# Designing a minibinder for a DUF4269 protein

The target is a DUF4269 domain-containing protein from Pontibacillus yanchengensis.

Target sequence: MYFDSLKKLQIGNEKQKKAYEAIRKLGIVRDLSAFHPIICGTIPIGIDVEASDLDIVCEVEDFDLFEQMVVHLYKKRKGFRVKRLTVKGIDSVKVNFFWEGLEFELFGQSVPSYLQPAFQHMVIEHYIMGKTPHIRAQVINLKTKGYKTEPAFCKVLELEGDPYEALLQYGKKEGIV

Starting minibinder: MKFDISRIENARNYSELWQILVEFFEFLRASGGSGNPEEDARLQRRIVREARKLRREERARRR

A model of the two together, with the target as the first chain:
Amino acid sequence: MYFDSLKKLQIGNEKQKKAYEAIRKLGIVRDLSAFHPIICGTIPIGIDVEASDLDIVCEVEDFDLFEQMVVHLYKKRKGFRVKRLTVKGIDSVKVNFFWEGLEFELFGQSVPSYLQPAFQHMVIEHYIMGKTPHIRAQVINLKTKGYKTEPAFCKVLELEGDPYEALLQYGKKEGIV
Amino acid sequence: MKFDISRIENARNYSELWQILVEFFEFLRASGGSGNPEEDARLQRRIVREARKLRREERARRR
Repeated sequence: MYFDSLKKLQIGNEKQKKAYEAIRKLGIVRDLSAFHPIICGTIPIGIDVEASDLDIVCEVEDFDLFEQMVVHLYKKRKGFRVKRLTVKGIDSVKVNFFWEGLEFELFGQSVPSYLQPAFQHMVIEHYIMGKTPHIRAQVINLKTKGYKTEPAFCKVLELEGDPYEALLQYGKKEGIV
Repeated sequence: MKFDISRIENARNYSELWQILVEFFEFLRASGGSGNPEEDARLQRRIVREARKLRREERARRR
């Protein structure tokens, strides 16, 4: 149901607390509050590897307005870039920049943020590791060998098919999402 | 300290509302906001909603 990734960062390990402070200093949650930002990805749930981004999903209805806002707010950040794309037929926008030793990645779709795959996957992954703690080390090991997170979970759980869809269906079947 | 919401109601086009949104961000940064983060978030959402409305109306007029 409810999952507070920002709180997880605030009270977490040193790496998570550093991410929390970077988010707070930038002011990005406040700046983008109209788009219902949610911190997602591997850092809030403690399975990040060295090159992990700090992911933020947003609910975006007017892509031109959203793009104009992020350009105004973050254009001066190192590595700033914005691109429009289509993900499985859904219009999307992706924004990347560097801040305080972290690469931020904003991802916007016309979908409530808590229904976007990045959030739902994070919640499912957190649940799995809570229920079966030894899976954490197995997933991290696969990720150090080049697996992406969702494929790694699916390999350990022996789920067939497209990893992103399979993990989502697993989470629905288990009542997690 | 409060942001003057009458400016939102008086905006005539997207460009004017965009300028109001820029000034709102400057207000947040200079003062830390109104002291009520939830009120600030609600006001931002209102500004964004009005901006969407005006952009939509401007697109309809170009037809």

Every structure and binding outcome described here is computed rather than measured.

## Helix 3 near the target's acidic residues

What is the predicted effect of the binder edit Glu57Ala on binding? Neutral. Neither side chain at this helix 3 position keeps steady contact with the target, so there is probably little to lose. Elsewhere, the binder's Arg52 gains a salt bridge to the target's Glu61, to no evident benefit. The starting design remains the incumbent, the best so far and the basis for the next step.

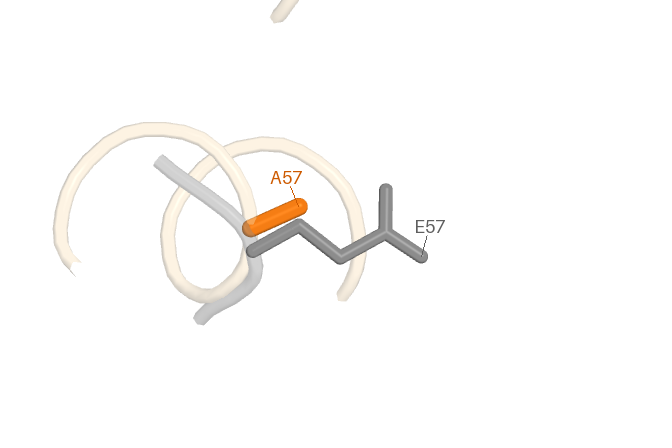
Glu57Ala, with the old side chain in gray and the new in orange; target residues, blue in these close-ups, are too distant to appear here. These views use one predicted model apiece and draw its polar contacts as dashes; the discussion ignores those that don't recur across predictions.

Can the Arg59Asn variant out-bind the incumbent? No, it is predicted to tie. Arginine, late in helix 3, forms a salt bridge with the target's Asp64, whereas the shorter, uncharged asparagine makes no lasting contact. That bridge appears dispensable, and the incumbent stays.

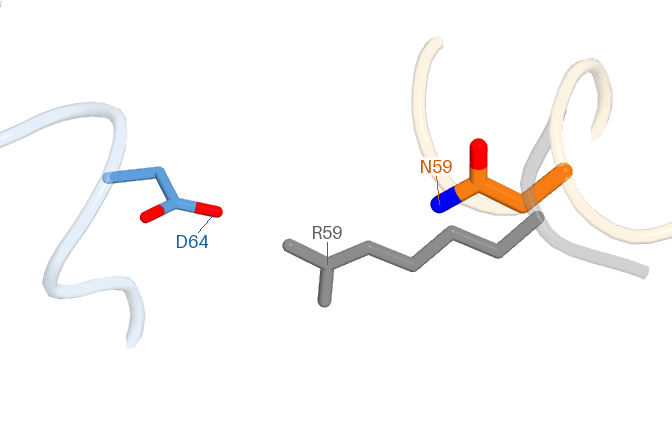
Arg59Asn beside the target's Asp64.

## Helix 2 against the target's helical face

After Val22Tyr, how well does this binder bind? Probably far less well than before. Both valine and tyrosine rest against the target's His72, and the binder's Arg52 again bridges to the target's Glu61, so the contacts do not explain the drop. A large ring may simply fit poorly at this point on helix 2. Valine stays.

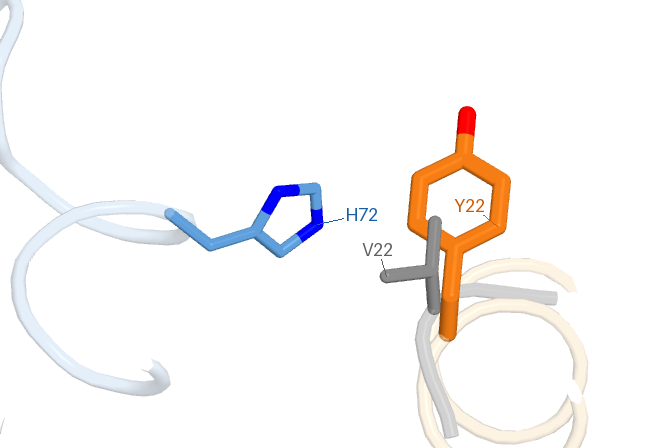
Val22Tyr beside the target's His72.

If you tried Tyr14Phe, what would you anticipate for binding? Essentially no change is predicted. The ring on helix 2 still lies against the target's Leu65 and Gln68, but without its hydroxyl it loses the hydrogen bond to Gln68. Meanwhile, the binder's Val48 reaches the target's Met69, and the Arg52 bridge appears again. The hydrogen bond seems optional, though the edit is not kept.

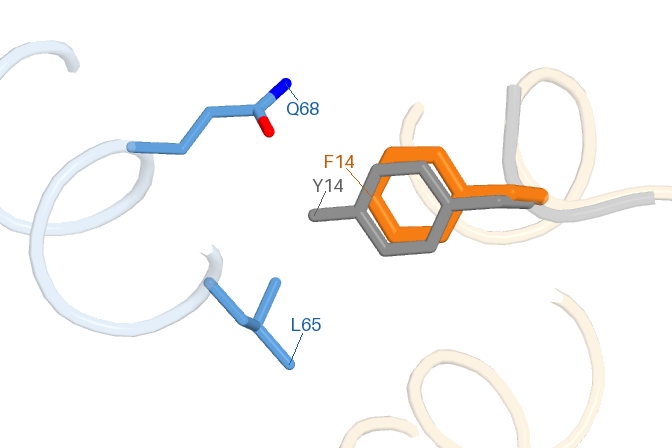
Tyr14Phe with the target's Leu65 and Gln68.

## Around the target's Asp31 and the adjoining loop

What is the predicted effect of Arg45Lys? Neutral. Lysine preserves the positive charge on helix 3 and the contact with the target's Ala34, and adds a hydrogen bond to the target's His36. The binder's Arg52 bridge also recurs. Extra contacts evidently need not make a better design, and the incumbent is unchanged.

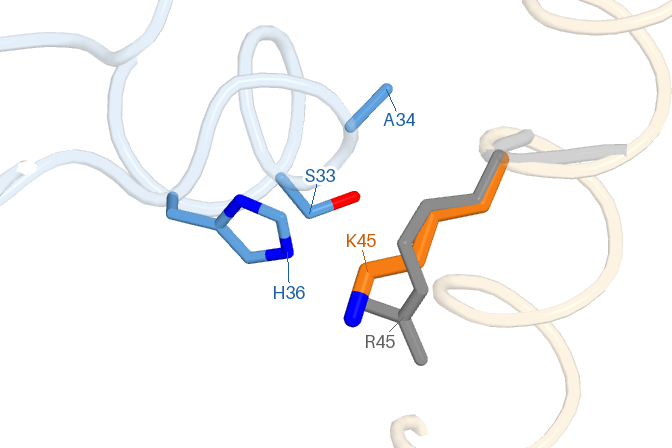
Arg45Lys with the target's Ser33, Ala34 and His36.

Can the Arg29Ser variant out-bind the incumbent? No, it is predicted to fall far short. Arginine on helix 2 forms a salt bridge with the target's Asp31; with serine, the binder cannot be placed reliably on the target. Serine has neither arginine's charge nor its reach, which suggests that this bridge helps anchor the binder. Arginine stays.

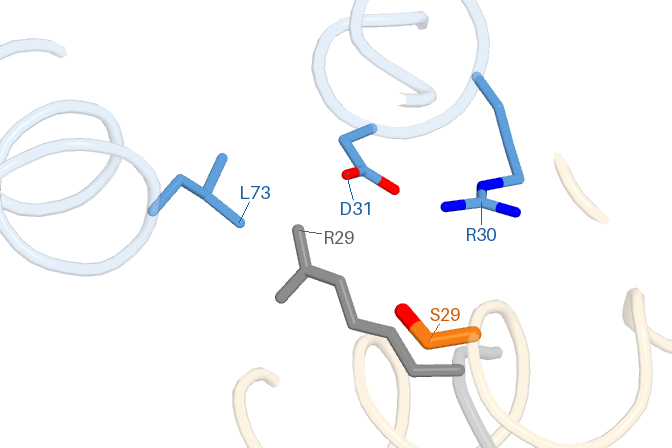
Arg29Ser with the target's Arg30, Asp31 and Leu73.

After Gln44His, how well does this binder bind? Probably much less well than before. From helix 3, glutamine hydrogen-bonds to the backbone of the target's Arg30, Asp31, Ser33 and Ala34, also bonds to the Ser33 side chain, and nestles against Ala34. With histidine, the binder's placement becomes uncertain. A rigid ring probably cannot reproduce the bonding geometry of a flexible side chain tipped with an amide. The edit is dropped.

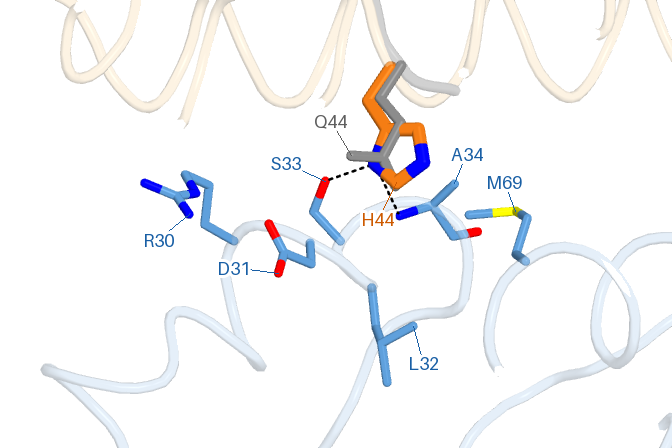
Gln44His with the target's Arg30 through Ala34 and Met69.

## Helix 2 over the target's Met69

What would you anticipate from Trp18Phe? Essentially no change in predicted binding. Tryptophan spans the target's Leu65, Gln68, Met69 and His72, while the smaller phenylalanine retains only Gln68 and Met69. The full breadth of the indole seems unnecessary, but the incumbent keeps it.

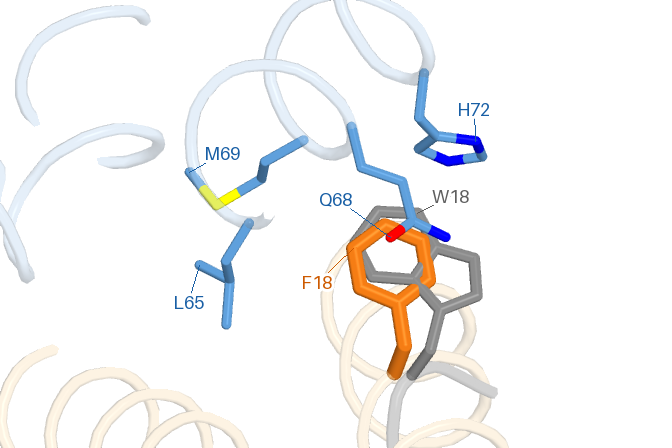
Trp18Phe with the target's Leu65, Gln68, Met69 and His72.

What is the predicted effect of Phe25Leu? Positive. Leucine touches the same target residues as phenylalanine: Asp31, Met69 and Leu73. The binder's Tyr14 stops resting against the target's Gln68, and these contacts do not account for the gain. Perhaps a smaller, more flexible hydrophobic side chain settles more comfortably beside methionine and leucine. This variant becomes the incumbent, carrying Leu25 forward.

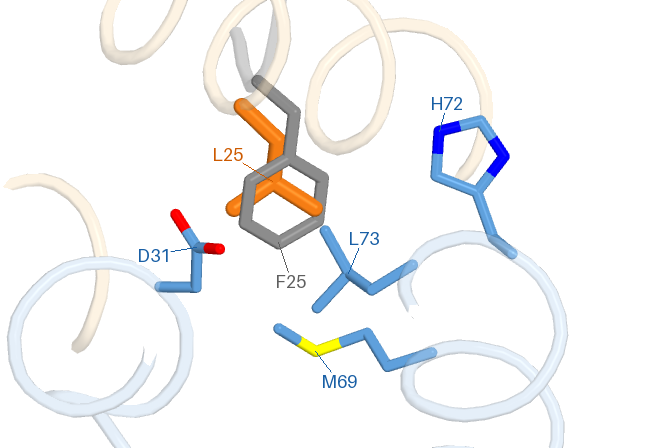
Phe25Leu with the target's Asp31, Met69, His72 and Leu73.

## Across both binder helices

Can the Gln44Asn variant out-bind the new incumbent? No, it is predicted to fall short. Asparagine keeps the amide but is a carbon shorter, and glutamine's network shrinks to a hydrogen bond with the backbone of the target's Asp31. The binder's Val48 trades the target's Leu65 for Met69, while the binder's Tyr14 and Arg55 settle against the target's Gln68 and Asp62, respectively. These shifts do not appear to make up for the lost reach, so glutamine stays.

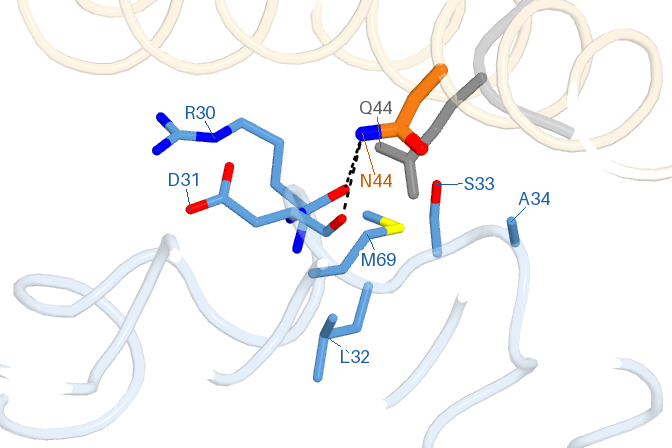
Gln44Asn with the target's Arg30 through Ala34 and Met69.

After Trp18Phe, now alongside Leu25, how well does this binder bind? Probably about as well as before. Phenylalanine again keeps the target's Gln68 and Met69 while giving up Leu65 and His72. The binder's Leu21 also loses touch with the target's Met69. The smaller ring seems tolerated in both backgrounds, but is not adopted.

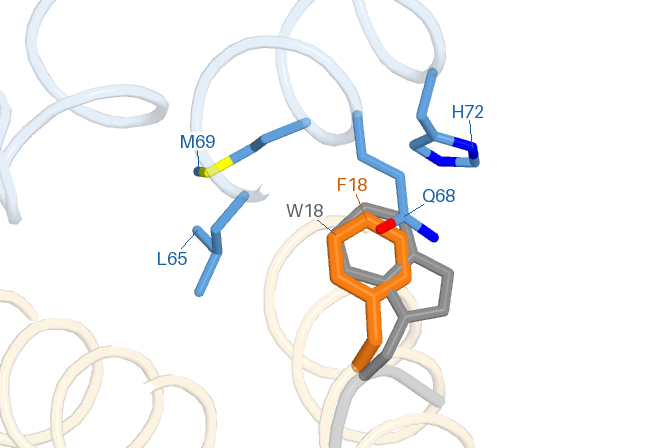
Trp18Phe with the target's Leu65, Gln68, Met69 and His72.

If you tried Arg59Lys, what would you expect for binding? Essentially no predicted change. Lysine retains the charge but only grazes the target's Asp64, where arginine makes a salt bridge. As with asparagine, losing this bridge seems to cost little. The incumbent holds.

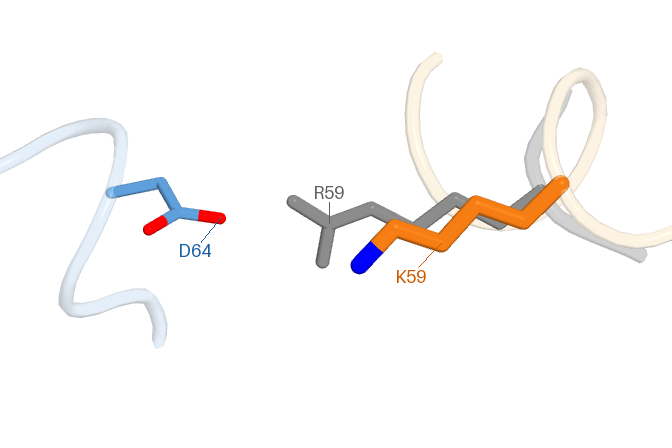
Arg59Lys beside the target's Asp64.

What is the predicted effect of Trp18Tyr? Neutral. Tyrosine lies against the target's Gln68 and hydrogen-bonds to its backbone, but gives up tryptophan's contacts with Leu65, Met69 and His72. The binder's Tyr14 also leans on the target's Gln68 again. Position 18 appears to accept different aromatic rings, even when their contacts differ. Tryptophan stays.

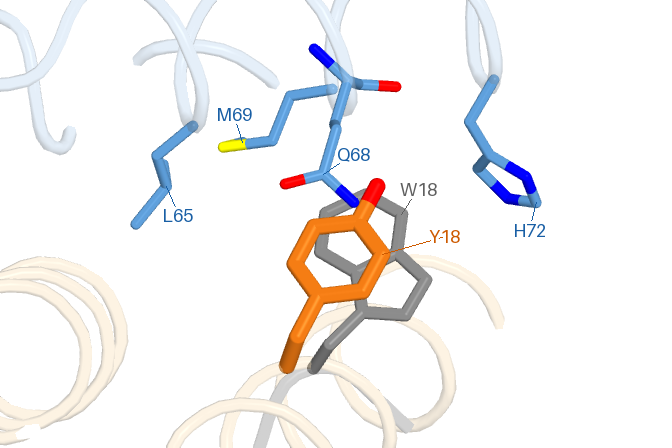
Trp18Tyr with the target's Leu65, Gln68, Met69 and His72.

## Along helix 3

Can the Arg52Ile variant out-bind the incumbent? Yes, it is predicted to. In the incumbent, arginine lies against the target's Glu61 and Asp62 and forms a salt bridge with Glu61. Isoleucine still touches both and adds the target's Leu65, while the binder's Arg56, a helical turn along, takes over the bridge. The likely benefit is added hydrophobic contact without the loss of charge pairing. This variant, with Leu25 and Ile52, becomes the incumbent.

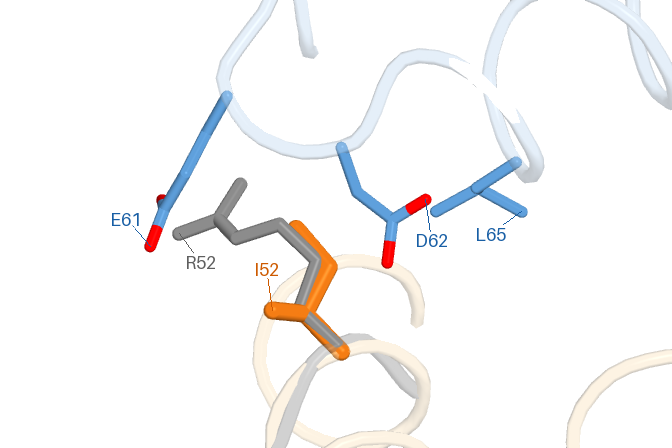
Arg52Ile with the target's Glu61, Asp62 and Leu65.

After Arg55Leu, how well does this binder bind? Probably about as well as before. Arginine's salt bridge to the target's Asp62 disappears, and leucine only brushes Asp62 and Asp64. However, the binder's Arg59 now pairs with the target's Asp62, and the binder's Arg56 rests against the target's Glu61. Neighboring arginines may be able to cover for one another here. The edit is not kept.

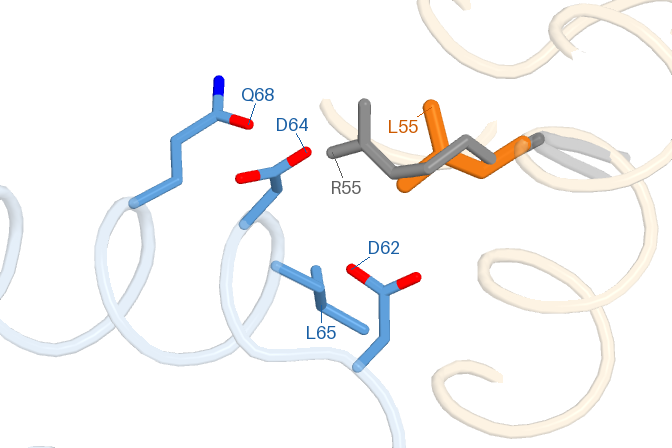
Arg55Leu with the target's Asp62, Asp64, Leu65 and Gln68.

If you tried Gln44Asn with Ile52 in place, what would you anticipate? A decline in predicted binding. Asparagine bonds to the backbone of the target's Arg30 and Asp31 but misses Ser33 and Ala34. The binder's Val48 loses the target's Leu65. The binder's Arg29 also moves away from the like charge of the target's Arg30, but any relief seems insufficient. Again the shorter amide appears unable to span the site, and glutamine stays.

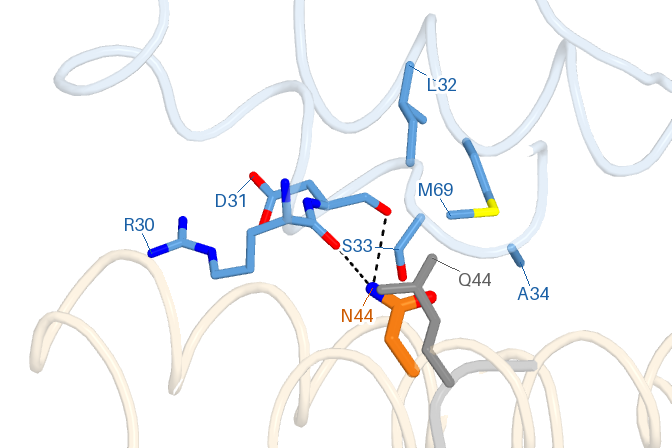
Gln44Asn with the target's Arg30 through Ala34 and Met69.

## The resulting design

The best design carries Phe25Leu and Arg52Ile. It is predicted to bind better than the starting design, and its interface is modelled with confidence.

Final minibinder: MKFDISRIENARNYSELWQILVEFLEFLRASGGSGNPEEDARLQRRIVREAIKLRREERARRR

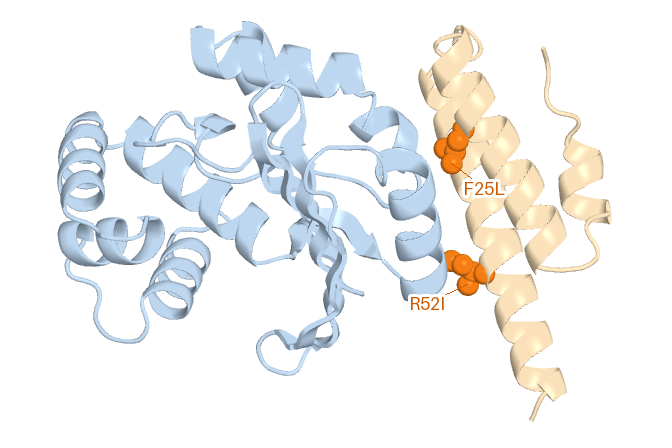
The final complex, with the target in pale blue, the binder in pale orange and the side chains that differ from the start as orange spheres.

## What this target wants from a binder

The predictions favor two polar anchors on the binder: glutamine at position 44, reaching the target's backbone between Arg30 and Ala34, and arginine at 29, pairing with the target's Asp31.

Beside these, they favor modestly sized hydrophobic side chains: leucine at binder position 25 against the target's Met69 and Leu73, isoleucine at 52 against its Leu65, and valine at 22 against its His72. The binder's Leu21, Leu28 and Val48 also line the interface, though none was varied. The aromatic rings tried at binder positions 14 and 18 perform about equally.

The binder's Arg55, Arg56 and Arg59 pair with the target's Asp62, Glu61 and Asp64, respectively, but either Arg55 or Arg59 can be replaced with little predicted cost. The changes to avoid, according to the predictions, are a shorter amide or a histidine ring at 44, a short uncharged serine at 29, and a bulky tyrosine at 22.